Substitutions in a minibinder against HypA

The binder covers a helix and a neighbouring stretch of strand on HypA, a hydrogenase maturation nickel metallochaperone from unclassified Candidatus Omnitrophota. All structures and outcomes described here are computed, and none comes from an experiment.

Target sequence: MHDIHILKNIFKYLQEQEDQACRKLKKVHFSISEFGNFNQEHFLEHYRHAVRATRFQGLEIAVKTIPFGPELEITGLEFAGQTSKEE

Starting binder, 63 residues: MRRIYNKAIFTNNPELFEIYKARARRRARRAKRELERLGLRPVVEFYYDYENGTYVIEMYAEA

A model of the two together, with the target as the first chain:
């Protein structure tokens, strides 16, 4: 499984979410399945390298390992300025 | 439209894609009544990205 292709899709997805919300992302939550074919340590190493070339340099991430579930999921997004409610 | 509760699943495996797509649709169906009381409706979108060889399932609620 080629992590770089999944990472490109992740950044594409995050860009779309920023554009739709008209707000910058502050933090992204990932979950990674413990028993999948996906190596969390390898994913994070590649993420840290790849993110520097994107608009998401400096974006905070949280990663949770789960025993069962999708190999890789974005489970939540936190946007900057969320203390101001949209009307 | 504003989107909240954003989640996404990424996989290269077509069999897992079908499993998680079905799960996402069932979850959306079960949550529909409660979300509608909050003025929201559940949405599940899915596609294959040919450039990256990745199946994507996007889930959110929209006002």
């Amino acid at each position: 499984m080629h992590d770089i292709h999944i990472l490109k899709n992740i950044f594409k997805y995050l860009q779309e979410q920023e554009d739709q919300a008209c707000r910058k992302l502050k933090k992204v939550h990932f979950s990674i399945s413990e028993f999948g074919n996906f190596n969390q340590e390898h994913f994070l190493e590649h993420y840290r390298h790849a993110v520097r070339a994107t608009r998401f340099q400096g974006l905070e991430i949280a990663v949770k390992t789960i025993p069962f579930g999708p190999e890789l999921e974005i489970t939540g997004l936190e946007f900057a300025g969320q203390t101001s409610k949209e009307e | 439209m504003r989107r909240i509760y954003n989640k996404a699943i990424f996989t290269n495996n077509p069999e897992l894609f079908e499993i998680y797509k079905a799960r996402a649709r069932r979850r959306a169906r079960r949550a529909k009544r409660e979300l509608e009381r909050l003025g929201l409706r559940p949405v599940v979108e899915f596609y294959y990205d040919y450039e990256n060889g990745t199946y994507v399932i996007e889930m959110y609620a929209e006002a």

Each step alters the incumbent, the best design so far. Residues belong to the binder unless marked as the target's.

1. What is the net effect on predicted binding of changing asparagine 6 to arginine and aspartate 49 to glycine? A large loss. In its loop, Arg6 keeps contact with target Leu77 and adds a hydrogen bond to target Gln17 and a salt bridge to target Glu86. Gly49, in the second strand, gives up a hydrogen bond to target Asn9 and a salt bridge to target Lys12, which may outweigh those gains.

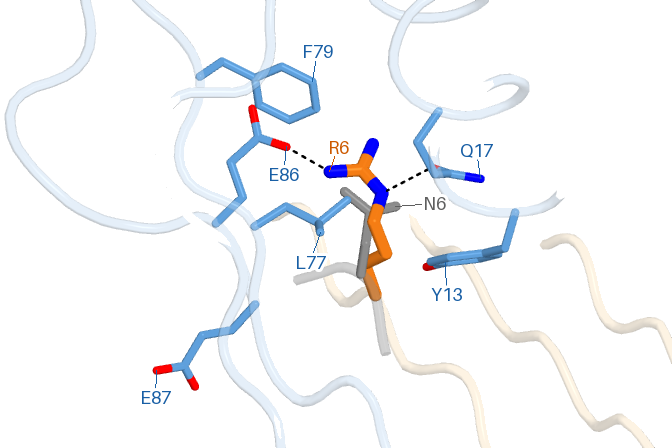
Asparagine 6 to arginine near target Gln17, Leu77 and Glu86, with the old side chain gray, the new one orange and target residues blue. These views use one predicted model apiece and draw its polar contacts as dashes; the text follows the consensus of the predictions, so the two can differ.

2. True or false: changing glutamate 51 to aspartate and asparagine 52 to leucine strengthens predicted binding. False; it is essentially unchanged, and the incumbent stays. Loop residue 51 has little contact to lose. Leu52 trades a hydrogen bond to target Asn9 for a backbone hydrogen bond with target His5 and packing against target Lys8, apparently an even exchange.

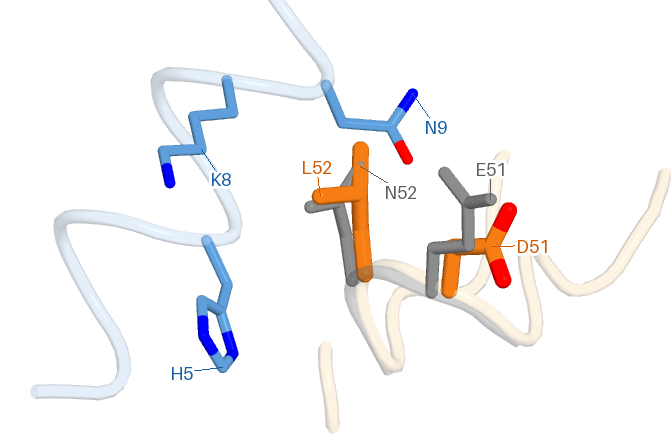
Asparagine 52 to leucine and glutamate 51 to aspartate, beside target His5, Lys8 and Asn9.

3. Does changing phenylalanine 10 to threonine, asparagine 12 to glutamate and glutamate 58 to aspartate reduce predicted binding? Yes, sharply, and the variant cannot be placed reliably. In the incumbent, Phe10 on the first strand nestles among target Asn9, Ile10, Tyr13 and Ile74, while Asn12 touches target Ile6 and Glu58 meets target Tyr13. Losing the ring is a plausible cause, though three substitutions arrive together.

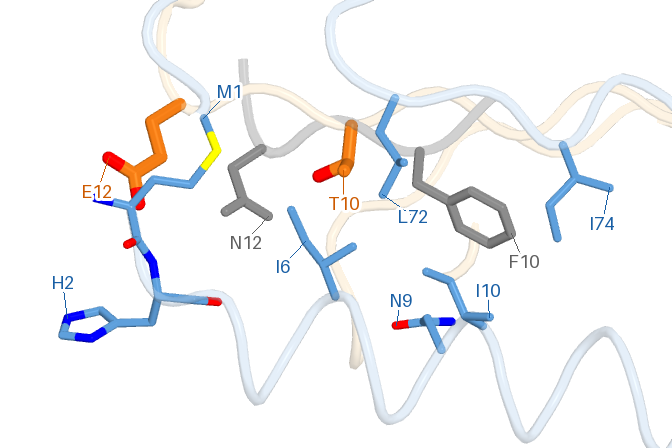
Phenylalanine 10 to threonine and asparagine 12 to glutamate, overlaid on the incumbent's pose near target Ile6, Ile10 and Ile74.

4. Could changing tyrosine 20 to glutamate cost the binder some of its modelled grip? Yes, it loosens greatly, leaving no dependable pose. From the binder's helix, Tyr20 lies against target Gly69 and Pro70 and hydrogen bonds to that glycine's backbone. A shorter, charged side chain probably cannot cover this loop as the ring does.

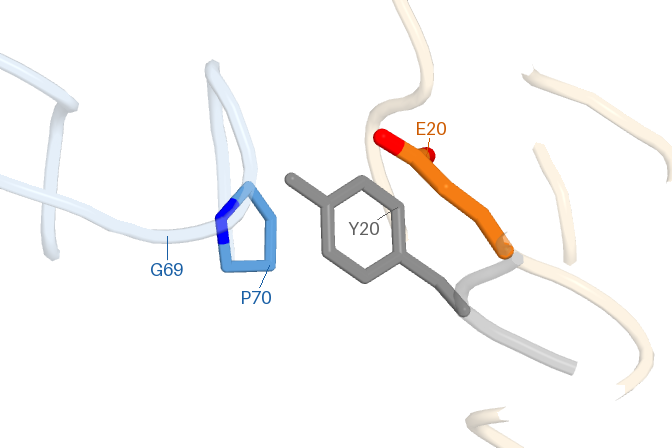
Tyrosine 20 to glutamate, overlaid on the incumbent's pose beside target Gly69 and Pro70.

5. Does changing phenylalanine 10 to isoleucine give better predicted affinity than the incumbent has? No, far poorer, and the binder's placement becomes uncertain. Isoleucine is also hydrophobic, so the site around target Ile10 and Ile74 seems to need the reach or flat shape of phenylalanine as well.

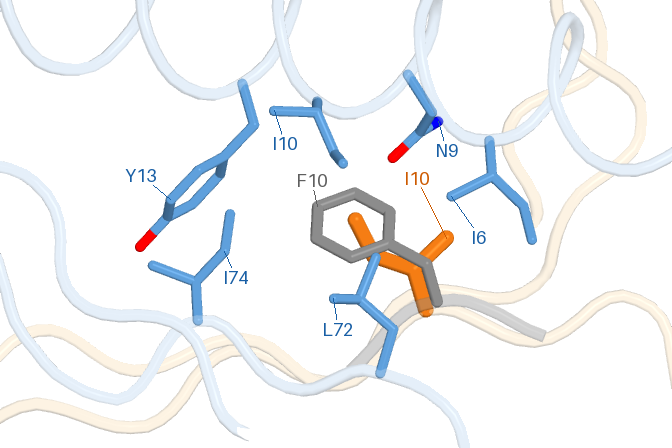
Phenylalanine 10 to isoleucine among target Ile10, Tyr13 and Ile74.

6. What is the net effect of changing arginine 3 to leucine, threonine 54 to glutamine and glutamate 58 to aspartate? A large loss in predicted binding. In the incumbent, loop residue Arg3 rests on target Gln20, while on the third strand Thr54 hydrogen bonds to target Asn9 and Glu58 touches target Tyr13. With no trustworthy structure for the variant, the loss cannot be traced to one substitution.

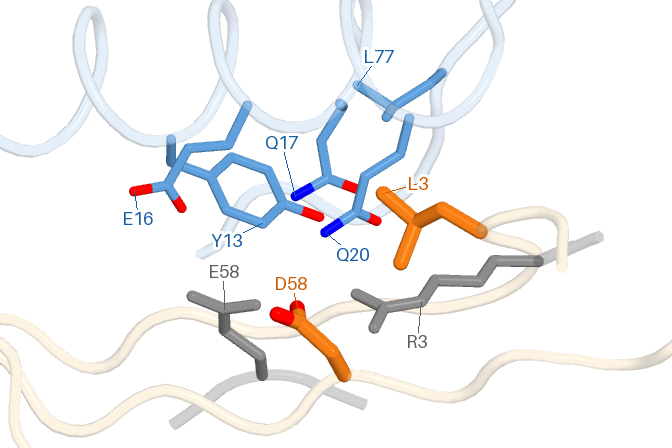
Glutamate 58 to aspartate and arginine 3 to leucine, overlaid on the incumbent's pose near target Tyr13, Glu16 and Gln20.

7. True or false: changing arginine 3 to leucine and asparagine 12 to tyrosine strengthens predicted binding. False; it becomes much weaker, and no convincing pose emerges. Leucine may not preserve the contact with target Gln20, or tyrosine may be too bulky beside target Ile6.

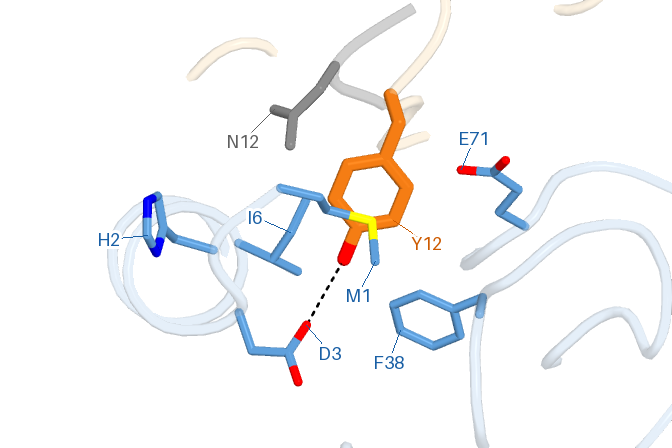
Asparagine 12 to tyrosine near target Met1, Ile6 and Glu71.

8. Does changing phenylalanine 10 to tyrosine reduce predicted binding? Yes, severely, with the docking left unresolved. The only addition is a hydroxyl, which suggests that the largely nonpolar site by target Ile10 and Ile74 lacks either room or a hydrogen bond partner for it.

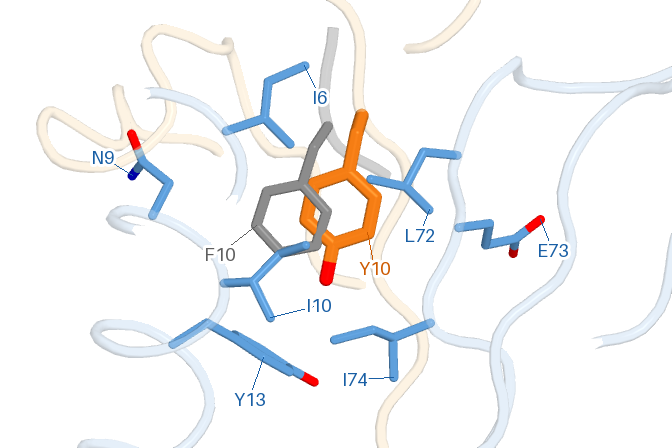
Phenylalanine 10 to tyrosine, overlaid on the incumbent's pose among target Ile10, Tyr13 and Ile74.

9. Could changing lysine 7 to glutamine, alanine 8 to valine and asparagine 52 to histidine cost some grip? Yes, the modelled grip loosens greatly, and the new contacts cannot be read reliably. In the incumbent, Lys7 lies against target Thr75, and Ala8 touches target Tyr13 while pairing its backbone with target Ile74. Valine might crowd that strand pairing, but either other substitution could contribute.

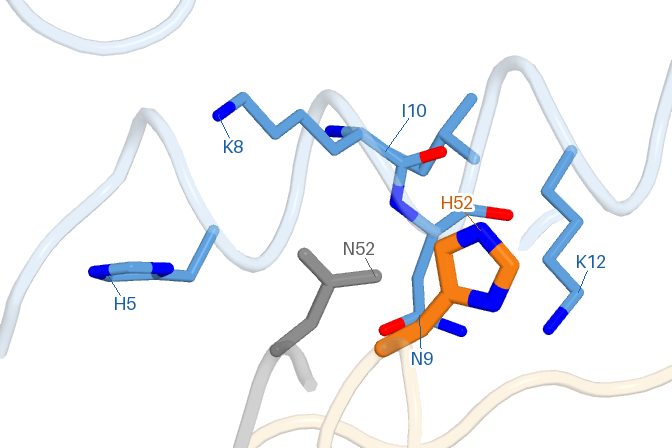
Asparagine 52 to histidine, overlaid on the incumbent's pose near target His5, Lys8 and Asn9.

10. Does changing arginine 27 to lysine give better predicted affinity than the incumbent has? Yes, and this variant becomes the incumbent. Neither side chain at this helix position makes lasting contact with the target, so the contacts do not explain the gain.

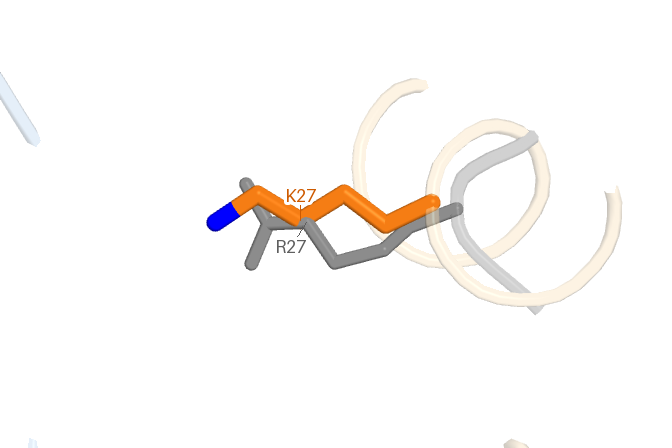
Arginine 27 to lysine, with no target residue near enough to draw.

11. What is the net effect of changing lysine 7 to proline, asparagine 52 to aspartate and methionine 59 to leucine? A large loss in predicted binding, with no settled pose. Proline lacks a backbone amide hydrogen and restricts the chain, so it may distort the first strand beside target Thr75. Met59 only grazes target Glu73 in the incumbent, but this step isolates none of the three.

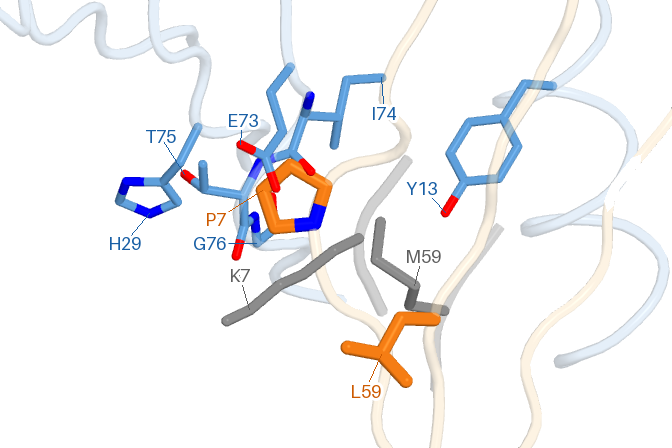
Lysine 7 to proline and methionine 59 to leucine, overlaid on the incumbent's pose near target Glu73 and Thr75.

12. True or false: changing asparagine 52 to aspartate and threonine 54 to valine strengthens predicted binding. True, it improves, and both are carried forward. Asp52 keeps the hydrogen bond to target Asn9, adds one to target His5 and lies against the positive target Lys8. Thr54 touches only target Asn9, whereas the similarly sized, nonpolar Val54 also meets target His5 and Ile6. Val56 gains contact with target Asn9 too. The pair seems to fit the target helix more closely, though the credit cannot be divided.

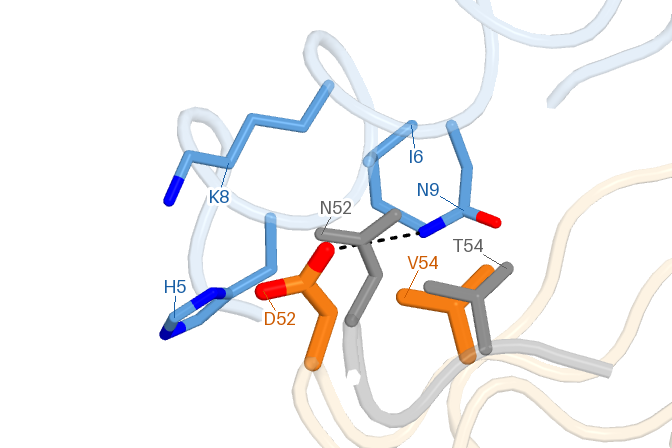
Asparagine 52 to aspartate and threonine 54 to valine, beside target His5, Ile6, Lys8 and Asn9.

13. Does changing tyrosine 5 to proline reduce predicted binding? Yes, greatly. In its loop, Tyr5 merely brushes target Glu86. Pro5 gains packing against target Leu77, but Asn6 loses that same contact and Met1 loses its backbone hydrogen bond to target Gln20. The rigid proline probably redirects the binder's N-terminal segment.

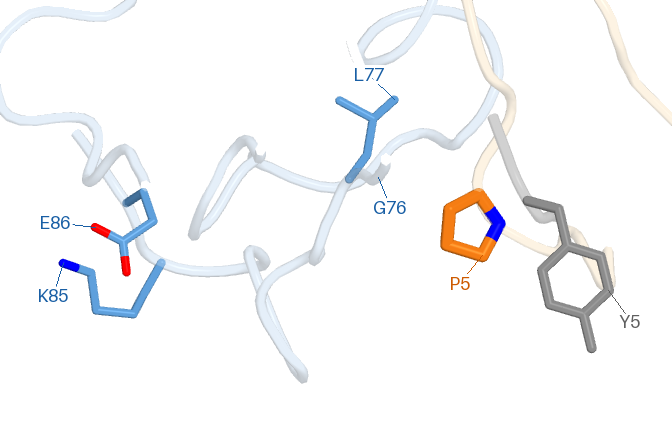
Tyrosine 5 to proline near target Leu77 and Glu86.

14. Could changing isoleucine 4 to tyrosine, glutamate 58 to lysine and alanine 63 to asparagine cost some grip? No, the modelled grip tightens, and all three join the incumbent. Lys58 still rests on target Tyr13 and replaces a like-charge pairing with a salt bridge to target Glu16. Elsewhere, Tyr47 gains a hydrogen bond to target Lys12, and Asp52 loses its bond to target Asn9. Tyr4 hardly reaches the target and Asn63 makes no lasting contact, so the charge reversal is a plausible explanation, though untested alone.

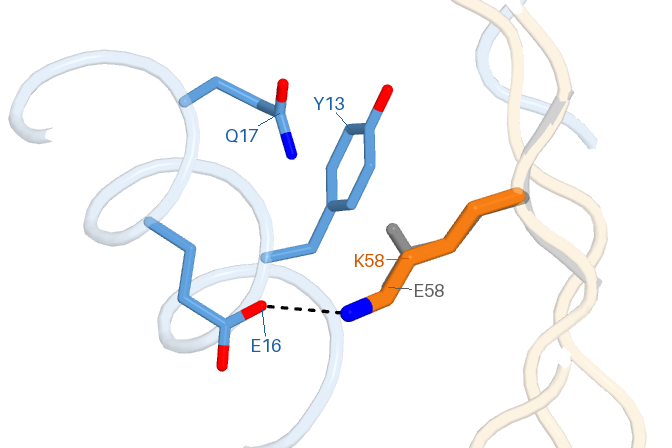
Glutamate 58 to lysine beside target Tyr13, Glu16 and Gln17.

15. Does changing lysine 7 to arginine, alanine 8 to methionine and phenylalanine 10 to glycine give better predicted affinity than the incumbent has? No, far poorer, and the binder finds no reliable position. All three sit on the strand that pairs with the target. Glycine presumably leaves the Phe10 site empty, and methionine may crowd target Tyr13.

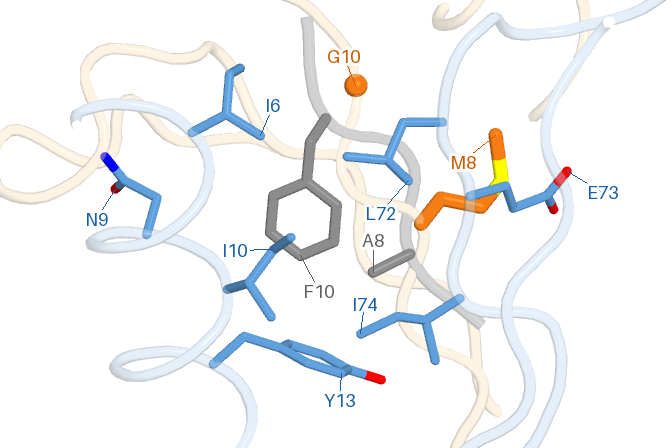
Phenylalanine 10 to glycine and alanine 8 to methionine, overlaid on the incumbent's pose near target Ile10, Tyr13 and Ile74.

16. What is the net effect of changing arginine 3 to asparagine and asparagine 12 to alanine? A large loss in predicted binding. The binder shifts, forming new contacts that include a backbone hydrogen bond from Ala12 to target Glu71. However, residues 1 and 3 release target Gln20, Arg2 loses its salt bridge to target Glu87, and Phe10 parts from target Tyr13. The new contacts apparently fail to compensate.

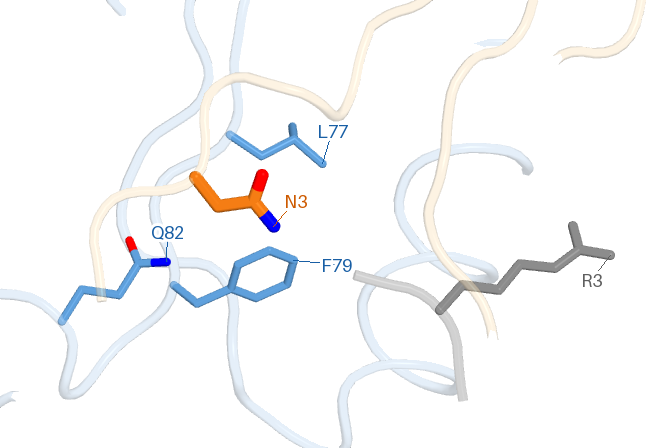
Arginine 3 to asparagine near target Leu77 and Phe79, with the old binder overlaid on the new pose.

17. True or false: changing lysine 7 to leucine, asparagine 12 to serine and glutamate 15 to serine strengthens predicted binding. False; it becomes much weaker. Leu7 gives up the packing against target Thr75, and Met1 loses its bond to target Gln20, while positions 12 and 15 have little or no contact either way. These losses may outweigh gains such as a salt bridge from Lys27 to target Glu73.

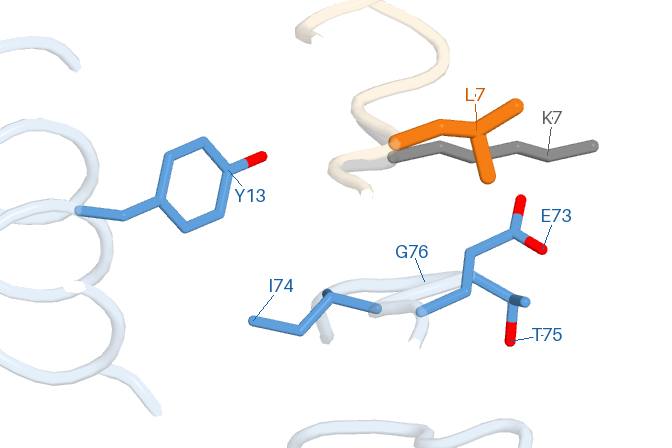
Lysine 7 to leucine near target Tyr13, Glu73 and Thr75.

The best design comes from step 14 and is predicted to bind far better than the start. It carries Tyr4, Lys27, Asp52, Val54, Lys58 and Asn63.

Final sequence: MRRYYNKAIFTNNPELFEIYKARARRKARRAKRELERLGLRPVVEFYYDYEDGVYVIKMYAEN

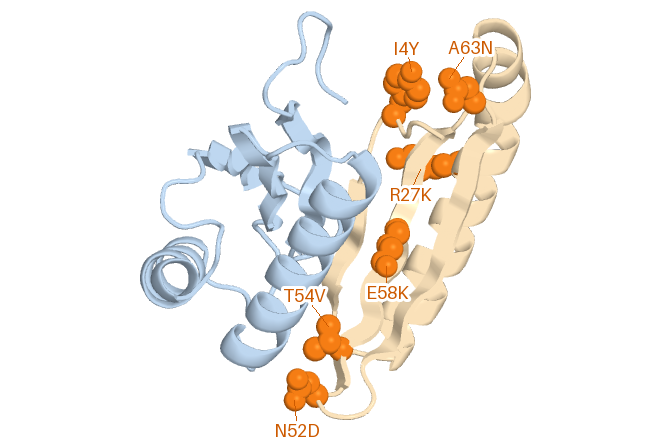
The final complex, with the target pale blue, the binder pale orange and side chains that differ from the start as orange spheres.

The predictions favor a binder strand that pairs with target Leu72 and Ile74 through the backbones of Phe10 and Ala8. Phenylalanine is the clearest side-chain preference, since even isoleucine and tyrosine fare far worse at position 10. Tyr20 is favored over the target loop at Gly69 and Pro70.

Along the target helix, the evidence comes from combined substitutions. It favors Asp49 bonding to target Asn9, an acidic residue 52 by target His5 and Lys8, a small nonpolar residue 54 by target Ile6, and a positive residue 58 opposite target Glu16. The predictions argue against proline at position 5 and glutamate at position 20. They also suggest keeping Arg3, Lys7, Ala8 and Asn12, although none of these is changed alone.